# A nanobody against an OmpR/PhoB-type domain

The starting design is a nanobody (VHH) that rests two loops, CDR2 and CDR3, against an OmpR/PhoB-type domain-containing protein from an unclassified Leptolyngbya. All structures and binding effects described here come from computation, and none has been measured.

Target sequence: MARQARSETLMLEDLFLKSGRSTIVDYQTMKDCVGIDLREKRYLMRSVKRRLWNLHQICVSPVQDKGYYIHG

Starting nanobody: QVQLVETGGGLVQAGGSLRLSCAASGSTISTYNMGWFRQAPGKEREFVATINARGDLTYYADSVKGRFTISRDNGKNMVYLQMHSLKPEDTAIYYCAAVRNYFGRDSSIYDYWGQGTQVTVSS

In silico complex, binder last:
């Protein structure tokens, strides 16, 4: 049975799903969502990336000094 | 091409409320993320609020959080900014803006802009 995902992971997953493909979500928007600057705590994105891919076939990658890009 | 026109600005006393409207024409805004920005005299344009295309995610500048509410009505091609508990430091020209491939606060990335509407808050 899979472990329950952290609330930050689920909140970021929801943010990326609702932002749409081919879109950059800036770091400040992510910080407003979860209260964490993801540039400082990048490890939190590992579970977010895994869930986005496994459950939704969505790939995301960082864009220097801007945020995360949601691949189309 | 999207044209944006803001209305609803005016003079209001501190503690008061205003509702700004942004009417879009030329194309539907249903696929655009929308933002409100403001610019006081002698200052740089600053982010106020943003809302995603579907209307179910919103994000606010810290200075307005809890006092301002962004919303949209895609059927009417409208975006709104409801402002409560207004302060003199909210005095600025308020601009509506649209972008398709970005959800964030960087004004340089937004593609379409309205002419602005003046909001003046007296003490």
């Amino acid at each position: 049975m899979a472990r329950q995902a952290r609330s930050e992971t689920l909140m970021l997953e929801d943010l990326f799903l609702k932002s749409g493909r081919s879109t950059i979500v800036d770091y400040q928007t992510m910080k407003d969502c979860v209260g964490i600057d993801l540039r400082e705590k990048r490890y939190l994105m590992r579970s977010v990336k895994r869930r986005l891919w496994n459950l939704h076939q969505i790939c995301v990658s960082p864009v220097q000094d801007k945020g995360y890009y949601i691949h189309g | 091409q999207v044209q944006l026109v803001e209305t609803g600005g005016g003079l209001v006393q501190a503690g008061g409320s205003l509702r700004l409207s942004c009417a879009a024409s030329g194309s539907t805004i249903s696929t655009y993320n929308m933002g409100w920005f403001r610019q006081a005299p002698g200052k740089e344009r600053e982010f106020v609020a943003t809302i995603n295309a579907r209307g179910d995610l919103t994000y606010y500048a810290d200075s307005v959080k809890g006092r301002f509410t962004i919303s949209r009505d895609n059927g009417k091609n409208m975006v709104y900014l409801q402002m409560h508990s207004l302060k003199p430091e909210d005095t600025a020209i308020y601009y509506c803006a649209a972008v398709r491939n970005y959800f964030g606060r960087d004004s340089s990335i937004y593609d379409y802009w309205g002419q602005g509407t003046q909001v003046t808050v007296s003490s």

Residues are numbered sequentially along each chain, without an antibody numbering scheme.

CDR2 meets the target's helices. Its Asn52 hydrogen-bonds to the backbone of target Lys18, Asp56 lies against that lysine, Leu57 touches Leu15 and Lys18, and Tyr59 rests on Thr29 and Asp32. Framework residue Asp62 is near the similarly charged target Asp32.

CDR3 runs along a target strand, with Asn101 and Phe103 making backbone hydrogen bonds to it. The binder's Tyr102 contacts target Ile24 and Asp26, Phe103 reaches Leu15 and Thr29, and Arg105 meets Asp26 and Gln28.

Each variant makes one substitution in the working design, meaning the best design so far, and is compared with it.

## CDR2 and position 101 of CDR3

What does Y59W, a larger ring in CDR2, do?

Prediction: Y59W impairs binding in the model and is dropped. Tyr59 lies against target Thr29 and Asp32, but the tryptophan variant has no reliable pose. Its double ring may be too bulky for the space beside this helix.

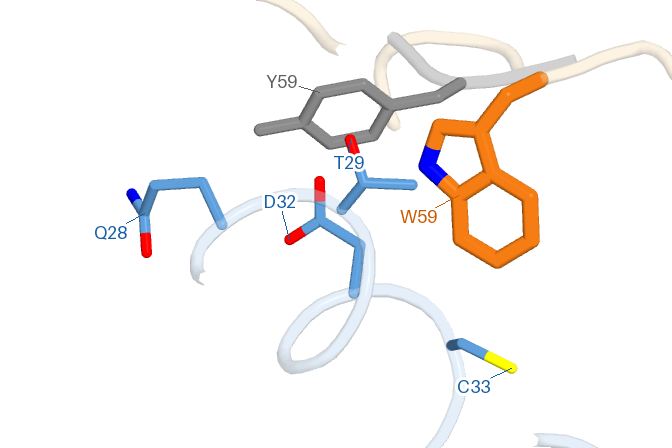
Y59W beside target Gln28, Thr29, Asp32 and Cys33, with the old side chain gray, the new one orange and target residues blue. Each close-up shows one of several predicted models, with close polar atoms joined by dashes; only those that persist from model to model count as bonds in the text.

How does L57D, which puts an acid near target Lys18, fare?

Prediction: Predicted affinity falls sharply, so Leu57 stays. The leucine covers target Leu15 and Lys18, while the aspartate variant cannot be placed with confidence. A nearby lysine probably does not compensate for losing nonpolar contact and bringing a charge up to Leu15.

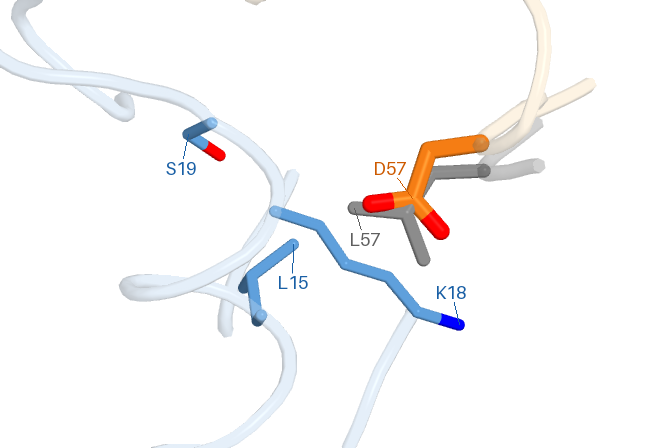
L57D with target Leu15, Lys18 and Ser19.

What happens with N101H in CDR3?

Prediction: Predicted affinity is essentially unchanged, and the working design keeps Asn101. Like asparagine, histidine touches target Ser22 and shares a backbone hydrogen bond with Ile24. It adds a hydrogen bond to the Ser22 backbone, which may merely replace one with water.

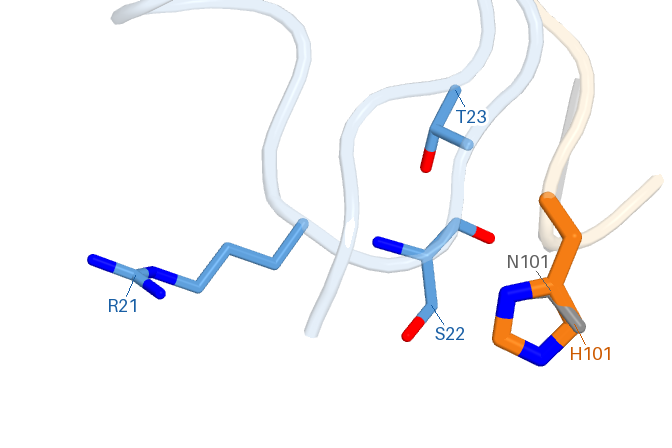
N101H near target Arg21, Ser22 and Thr23.

What comes of removing the tyrosine hydroxyl with Y59F?

Prediction: Y59F is predicted to improve binding and joins the working design. Phenylalanine retains the contacts with target Thr29 and Asp32 and adds Leu15 and Cys33. Without a polar tip, the ring can probably settle more closely against these two nonpolar side chains.

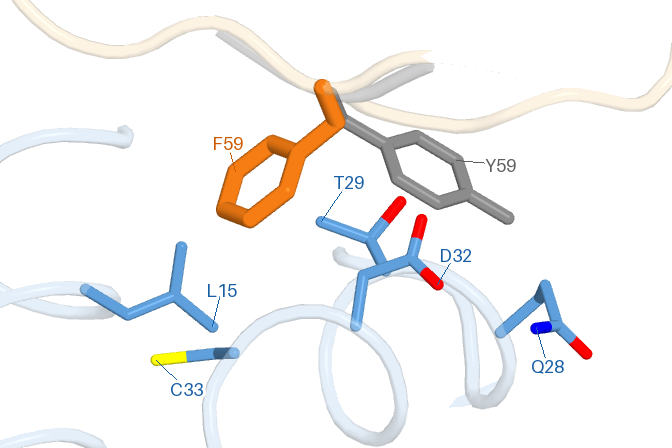
Y59F among target Leu15, Gln28, Thr29, Asp32 and Cys33.

What is the effect of D56Y, an aromatic ring beside target Lys18?

Prediction: Modelled affinity drops steeply, and the variant is set aside. Asp56 rests against Lys18, whereas tyrosine leaves the complex without a dependable pose. The substitution removes a negative charge near the lysine and adds bulk, and either could matter.

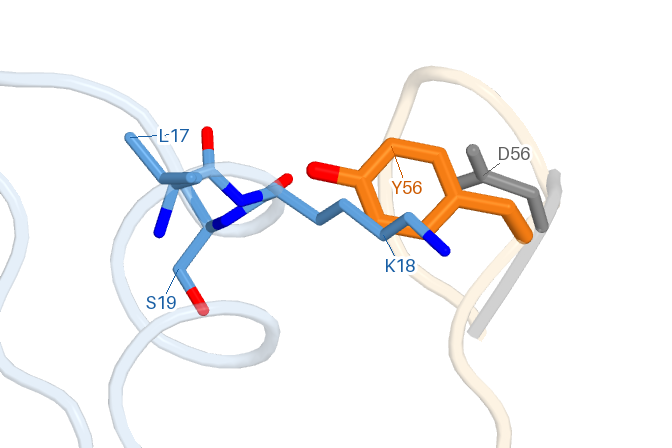
D56Y, laid onto the earlier design's pose, with target Leu17, Lys18 and Ser19.

And D56G, which removes that side chain altogether?

Prediction: D56G is expected to impair binding, though less than tyrosine, so Asp56 remains. The contact with target Lys18 disappears, and glycine makes no lasting contact of its own. Since glycine adds no bulk, the aspartate itself seems useful, perhaps through its charge, although no salt bridge is seen.

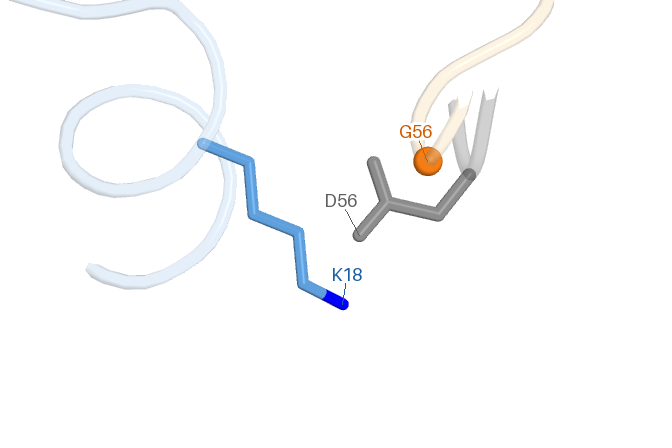
D56G next to target Lys18.

## CDR3 along the target strand

How does F103L, from aromatic to aliphatic, affect the interface?

Prediction: Predicted affinity rises, and Leu103 is carried forward alongside Phe59. Leucine preserves the backbone hydrogen bonds to target Ile24, Asp26 and Thr29 and still lies against Thr29, but gives up the contact with Leu15. No new contact explains the gain. A smaller nonpolar side chain may simply fit more easily.

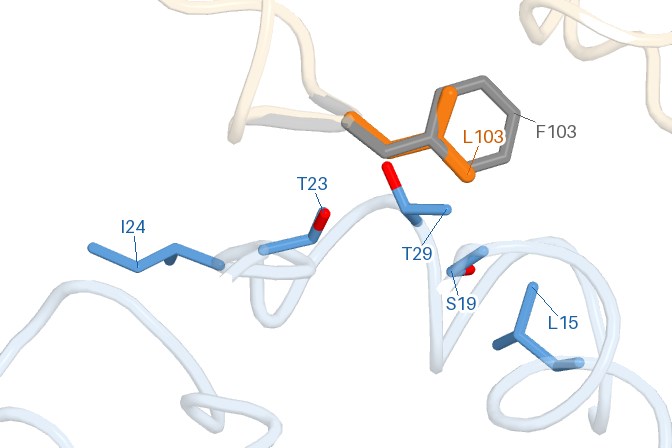
F103L with target Leu15, Ser19, Thr23, Ile24 and Thr29.

What follows from N101G, which leaves only backbone at this position?

Prediction: The substitution is predicted to improve binding, so Gly101 enters the working design. The contact with target Ser22 is lost, while the backbone hydrogen bond to Ile24 persists. Together with the neutral histidine result, this suggests that touching Ser22 adds little. Glycine's flexibility may help the loop align with the strand.

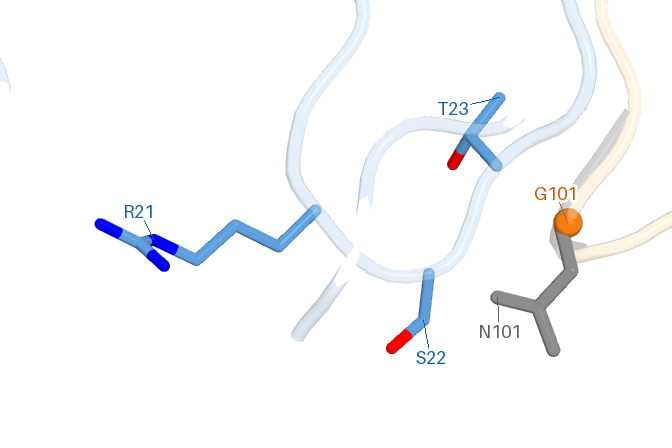
N101G beside target Arg21, Ser22 and Thr23.

What does a small amide do at the next position, in Y102N?

Prediction: Computed affinity falls a long way, and Tyr102 is kept. Tyrosine lies across target Ile24 and Asp26 and hydrogen-bonds to the latter. The asparagine variant has no trustworthy pose, plausibly because so short a side chain cannot do both jobs.

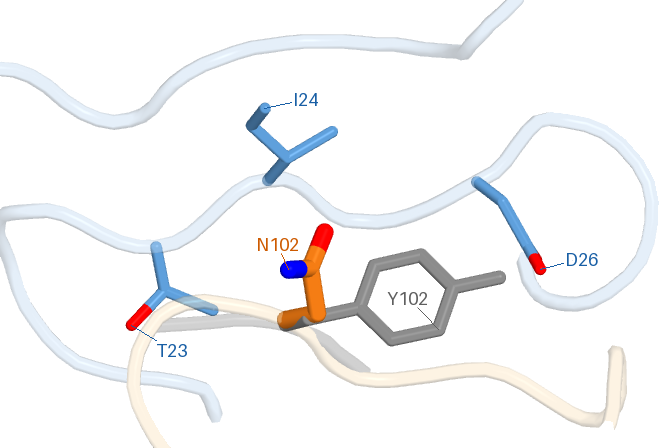
Y102N with target Thr23, Ile24 and Asp26.

## CDR2 against the helices

What happens when F59G takes away the ring at position 59?

Prediction: F59G is predicted to impair binding severely and is discarded. Phe59 touches target Leu15, Thr29, Asp32 and Cys33, and glycine holds on to none of them. With tyrosine and tryptophan also behind phenylalanine, this patch appears to suit a nonpolar ring of moderate size.

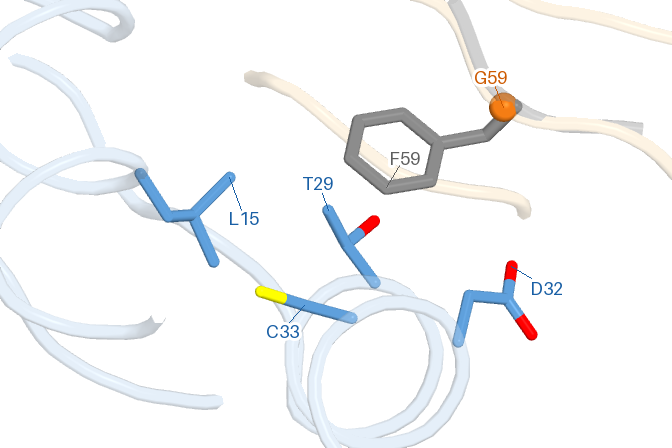
F59G facing target Leu15, Thr29, Asp32 and Cys33.

How does N52Y, from amide to phenol, turn out?

Prediction: There is a large fall in predicted affinity, so Asn52 stays. Asparagine hydrogen-bonds to the backbone of target Lys18, and with tyrosine the binder's placement becomes uncertain. The much longer side chain probably cannot make that close-range bond and may crowd the helix.

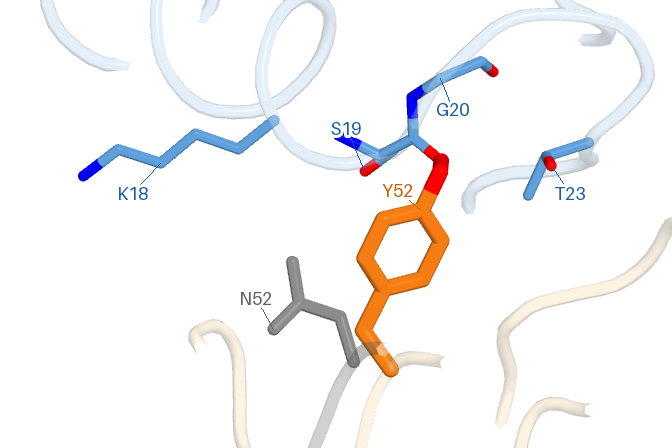
N52Y near target Lys18, Ser19, Gly20 and Thr23.

## CDR3 around target Asp26

What does Y102Q, an amide with more reach than asparagine, do?

Prediction: Y102Q greatly impairs modelled binding and is not kept. Tyrosine's contacts with target Ile24 and Asp26 give way to an uncertain pose. Glutamine can donate hydrogen bonds, but it lacks the broad, rigid face that tyrosine presents to Ile24.

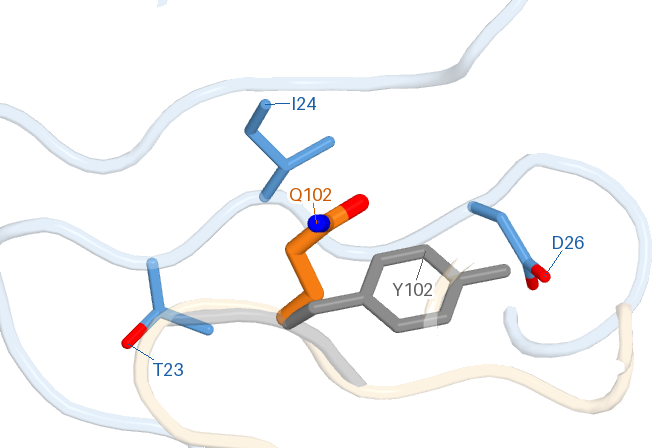
Y102Q with target Thr23, Ile24 and Asp26.

What about G104R, which brings a positive charge near target Asp26?

Prediction: Predicted affinity falls heavily, and the working design retains Gly104. Glycine only grazes target Asp26 and Thr29, yet the arginine variant finds no convincing pose. There may be no room for a side chain here, or the loop may need a backbone shape that glycine adopts most easily.

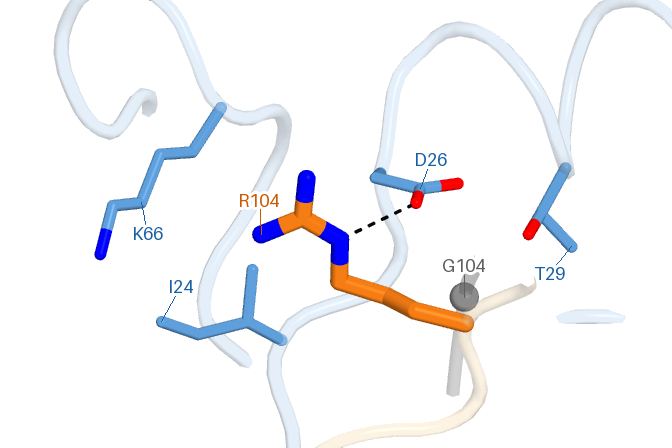
G104R among target Ile24, Asp26, Thr29 and Lys66.

How does the purely nonpolar Y102L fare?

Prediction: Binding is predicted to be much weaker, so the variant is dropped. The binder shifts, and Leu102 touches target Leu15 in place of Ile24 and Asp26. Binder Phe59 loses its contact with Asp32, and binder Leu103 loses its backbone hydrogen bonds to Asp26 and Thr29. This suggests that Tyr102 helps position the whole interface.

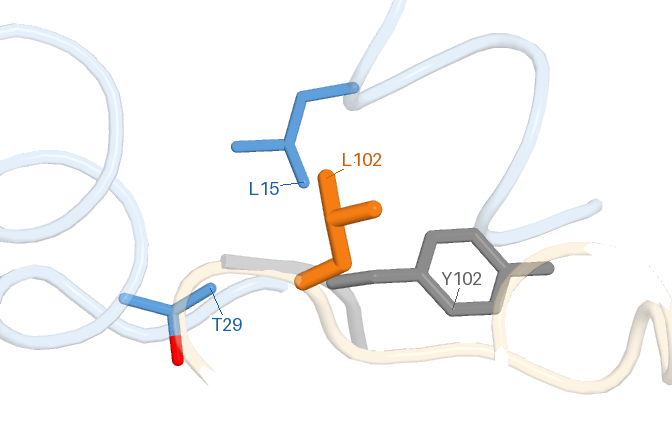
Y102L with target Leu15 and Thr29, the old binder laid onto the new pose.

What is the result of G104N, a modest, uncharged addition?

Prediction: G104N is also expected to impair binding severely, leaving Gly104 in place. Glycine's light contact with target Asp26 and Thr29 is replaced by a pose too uncertain to read. Asparagine tolerates many glycine-like backbone shapes, so lack of space is a plausible explanation for both substitutions here.

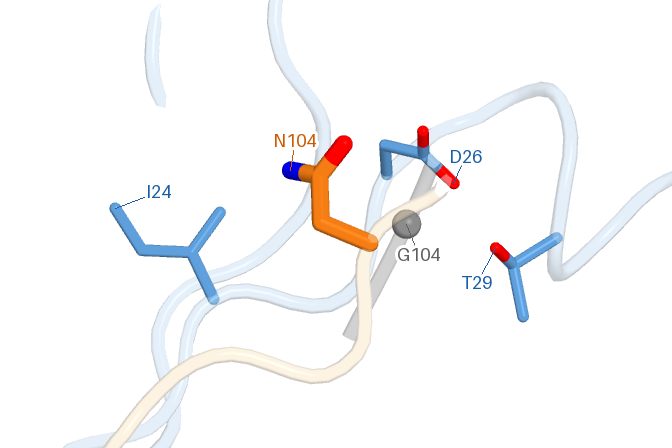
G104N beside target Ile24, Asp26 and Thr29.

What does Y102F, the same ring without its hydroxyl, do?

Prediction: Predicted affinity falls, though less than with the earlier substitutions here, and Tyr102 remains. Phenylalanine still lies on target Ile24 and Asp26 but cannot hydrogen-bond to the aspartate. Binder Leu103 also loses its backbone bond to Thr29. The hydroxyl that is better removed at position 59 appears valuable here, where it has a partner.

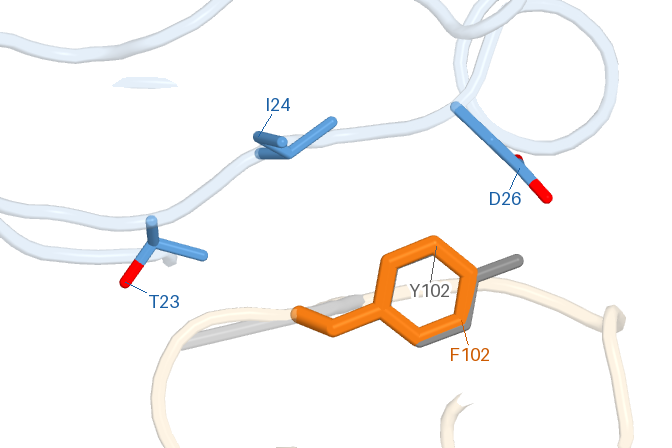
Y102F with target Thr23, Ile24 and Asp26.

And Y102H, a smaller ring that can donate a hydrogen bond?

Prediction: Histidine is predicted to impair binding markedly and is not adopted. It still touches target Ile24 but loses both the packing and the hydrogen bond at Asp26. Its ring is probably too short to span the two residues.

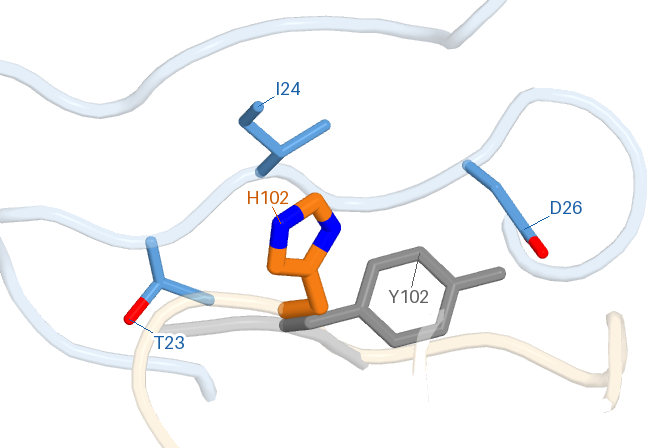
Y102H near target Thr23, Ile24 and Asp26.

What happens with L103D, an acid of similar size to leucine?

Prediction: Computed affinity drops sharply, so Leu103 stays. Leucine rests on target Thr29 while its backbone bonds to Ile24, Asp26 and Thr29, but the aspartate variant cannot be placed reliably. Burying a charge here is likely costly, especially near the acidic Asp26.

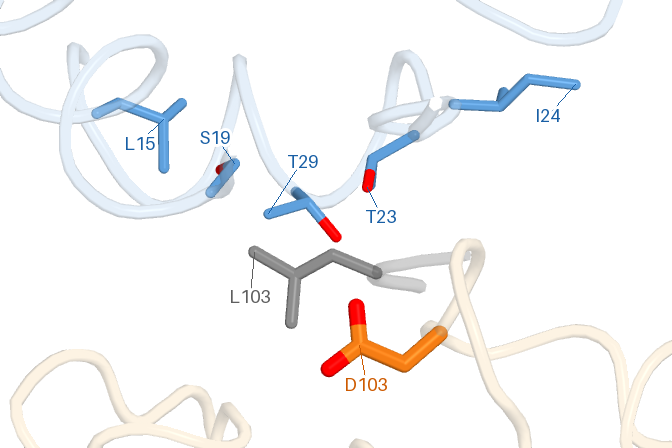
L103D, laid onto the earlier design's pose, with target Leu15, Ser19, Thr23, Ile24 and Thr29.

How does the longer acid in L103E compare with leucine?

Prediction: L103E likewise causes a large loss of predicted affinity and is discarded. No credible pose remains to show leucine's contact with target Thr29 or its backbone bonds. Both acids fare badly where phenylalanine and leucine are accommodated, which points to charge more than length.

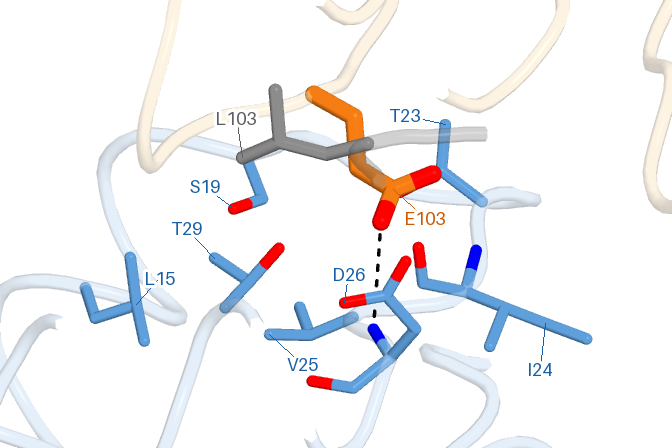
L103E among target Leu15, Ser19, Thr23, Ile24, Val25, Asp26 and Thr29.

## The complete interface

The best design overall combines Y59F, F103L and N101G. It is predicted to bind far better than the starting nanobody, and its interface is modelled with confidence. Binder Arg105 now also forms a salt bridge with target Asp32, which cannot be assigned to any one substitution.

Final nanobody: QVQLVETGGGLVQAGGSLRLSCAASGSTISTYNMGWFRQAPGKEREFVATINARGDLTFYADSVKGRFTISRDNGKNMVYLQMHSLKPEDTAIYYCAAVRGYLGRDSSIYDYWGQGTQVTVSS

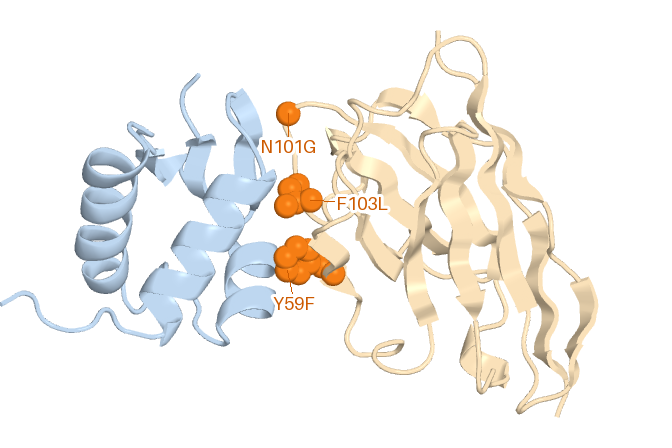
The whole final complex, with the target pale blue, the binder pale orange and side chains that differ from the start as orange spheres.

## What this target wants from a binder

Along the target strand, the predictions favor a CDR3 whose backbone pairs with Ile24 and Asp26. That means glycine at binder positions 101 and 104 and a medium-sized nonpolar residue, leucine, at 103. Position 102 calls for tyrosine, whose ring covers Ile24 while its hydroxyl reaches Asp26.

On the helices, they favor phenylalanine at binder position 59 against target Leu15, Thr29, Asp32 and Cys33, and leucine at 57 against Leu15 and Lys18. Compact polar residues suit the area around Lys18, with asparagine at 52 and aspartate at 56.

The predictions argue against acids at 57 or 103, bulky rings at 52 or 56, tryptophan at 59, added side chains at 104, glycine at 56 or 59, and every tested replacement for Tyr102.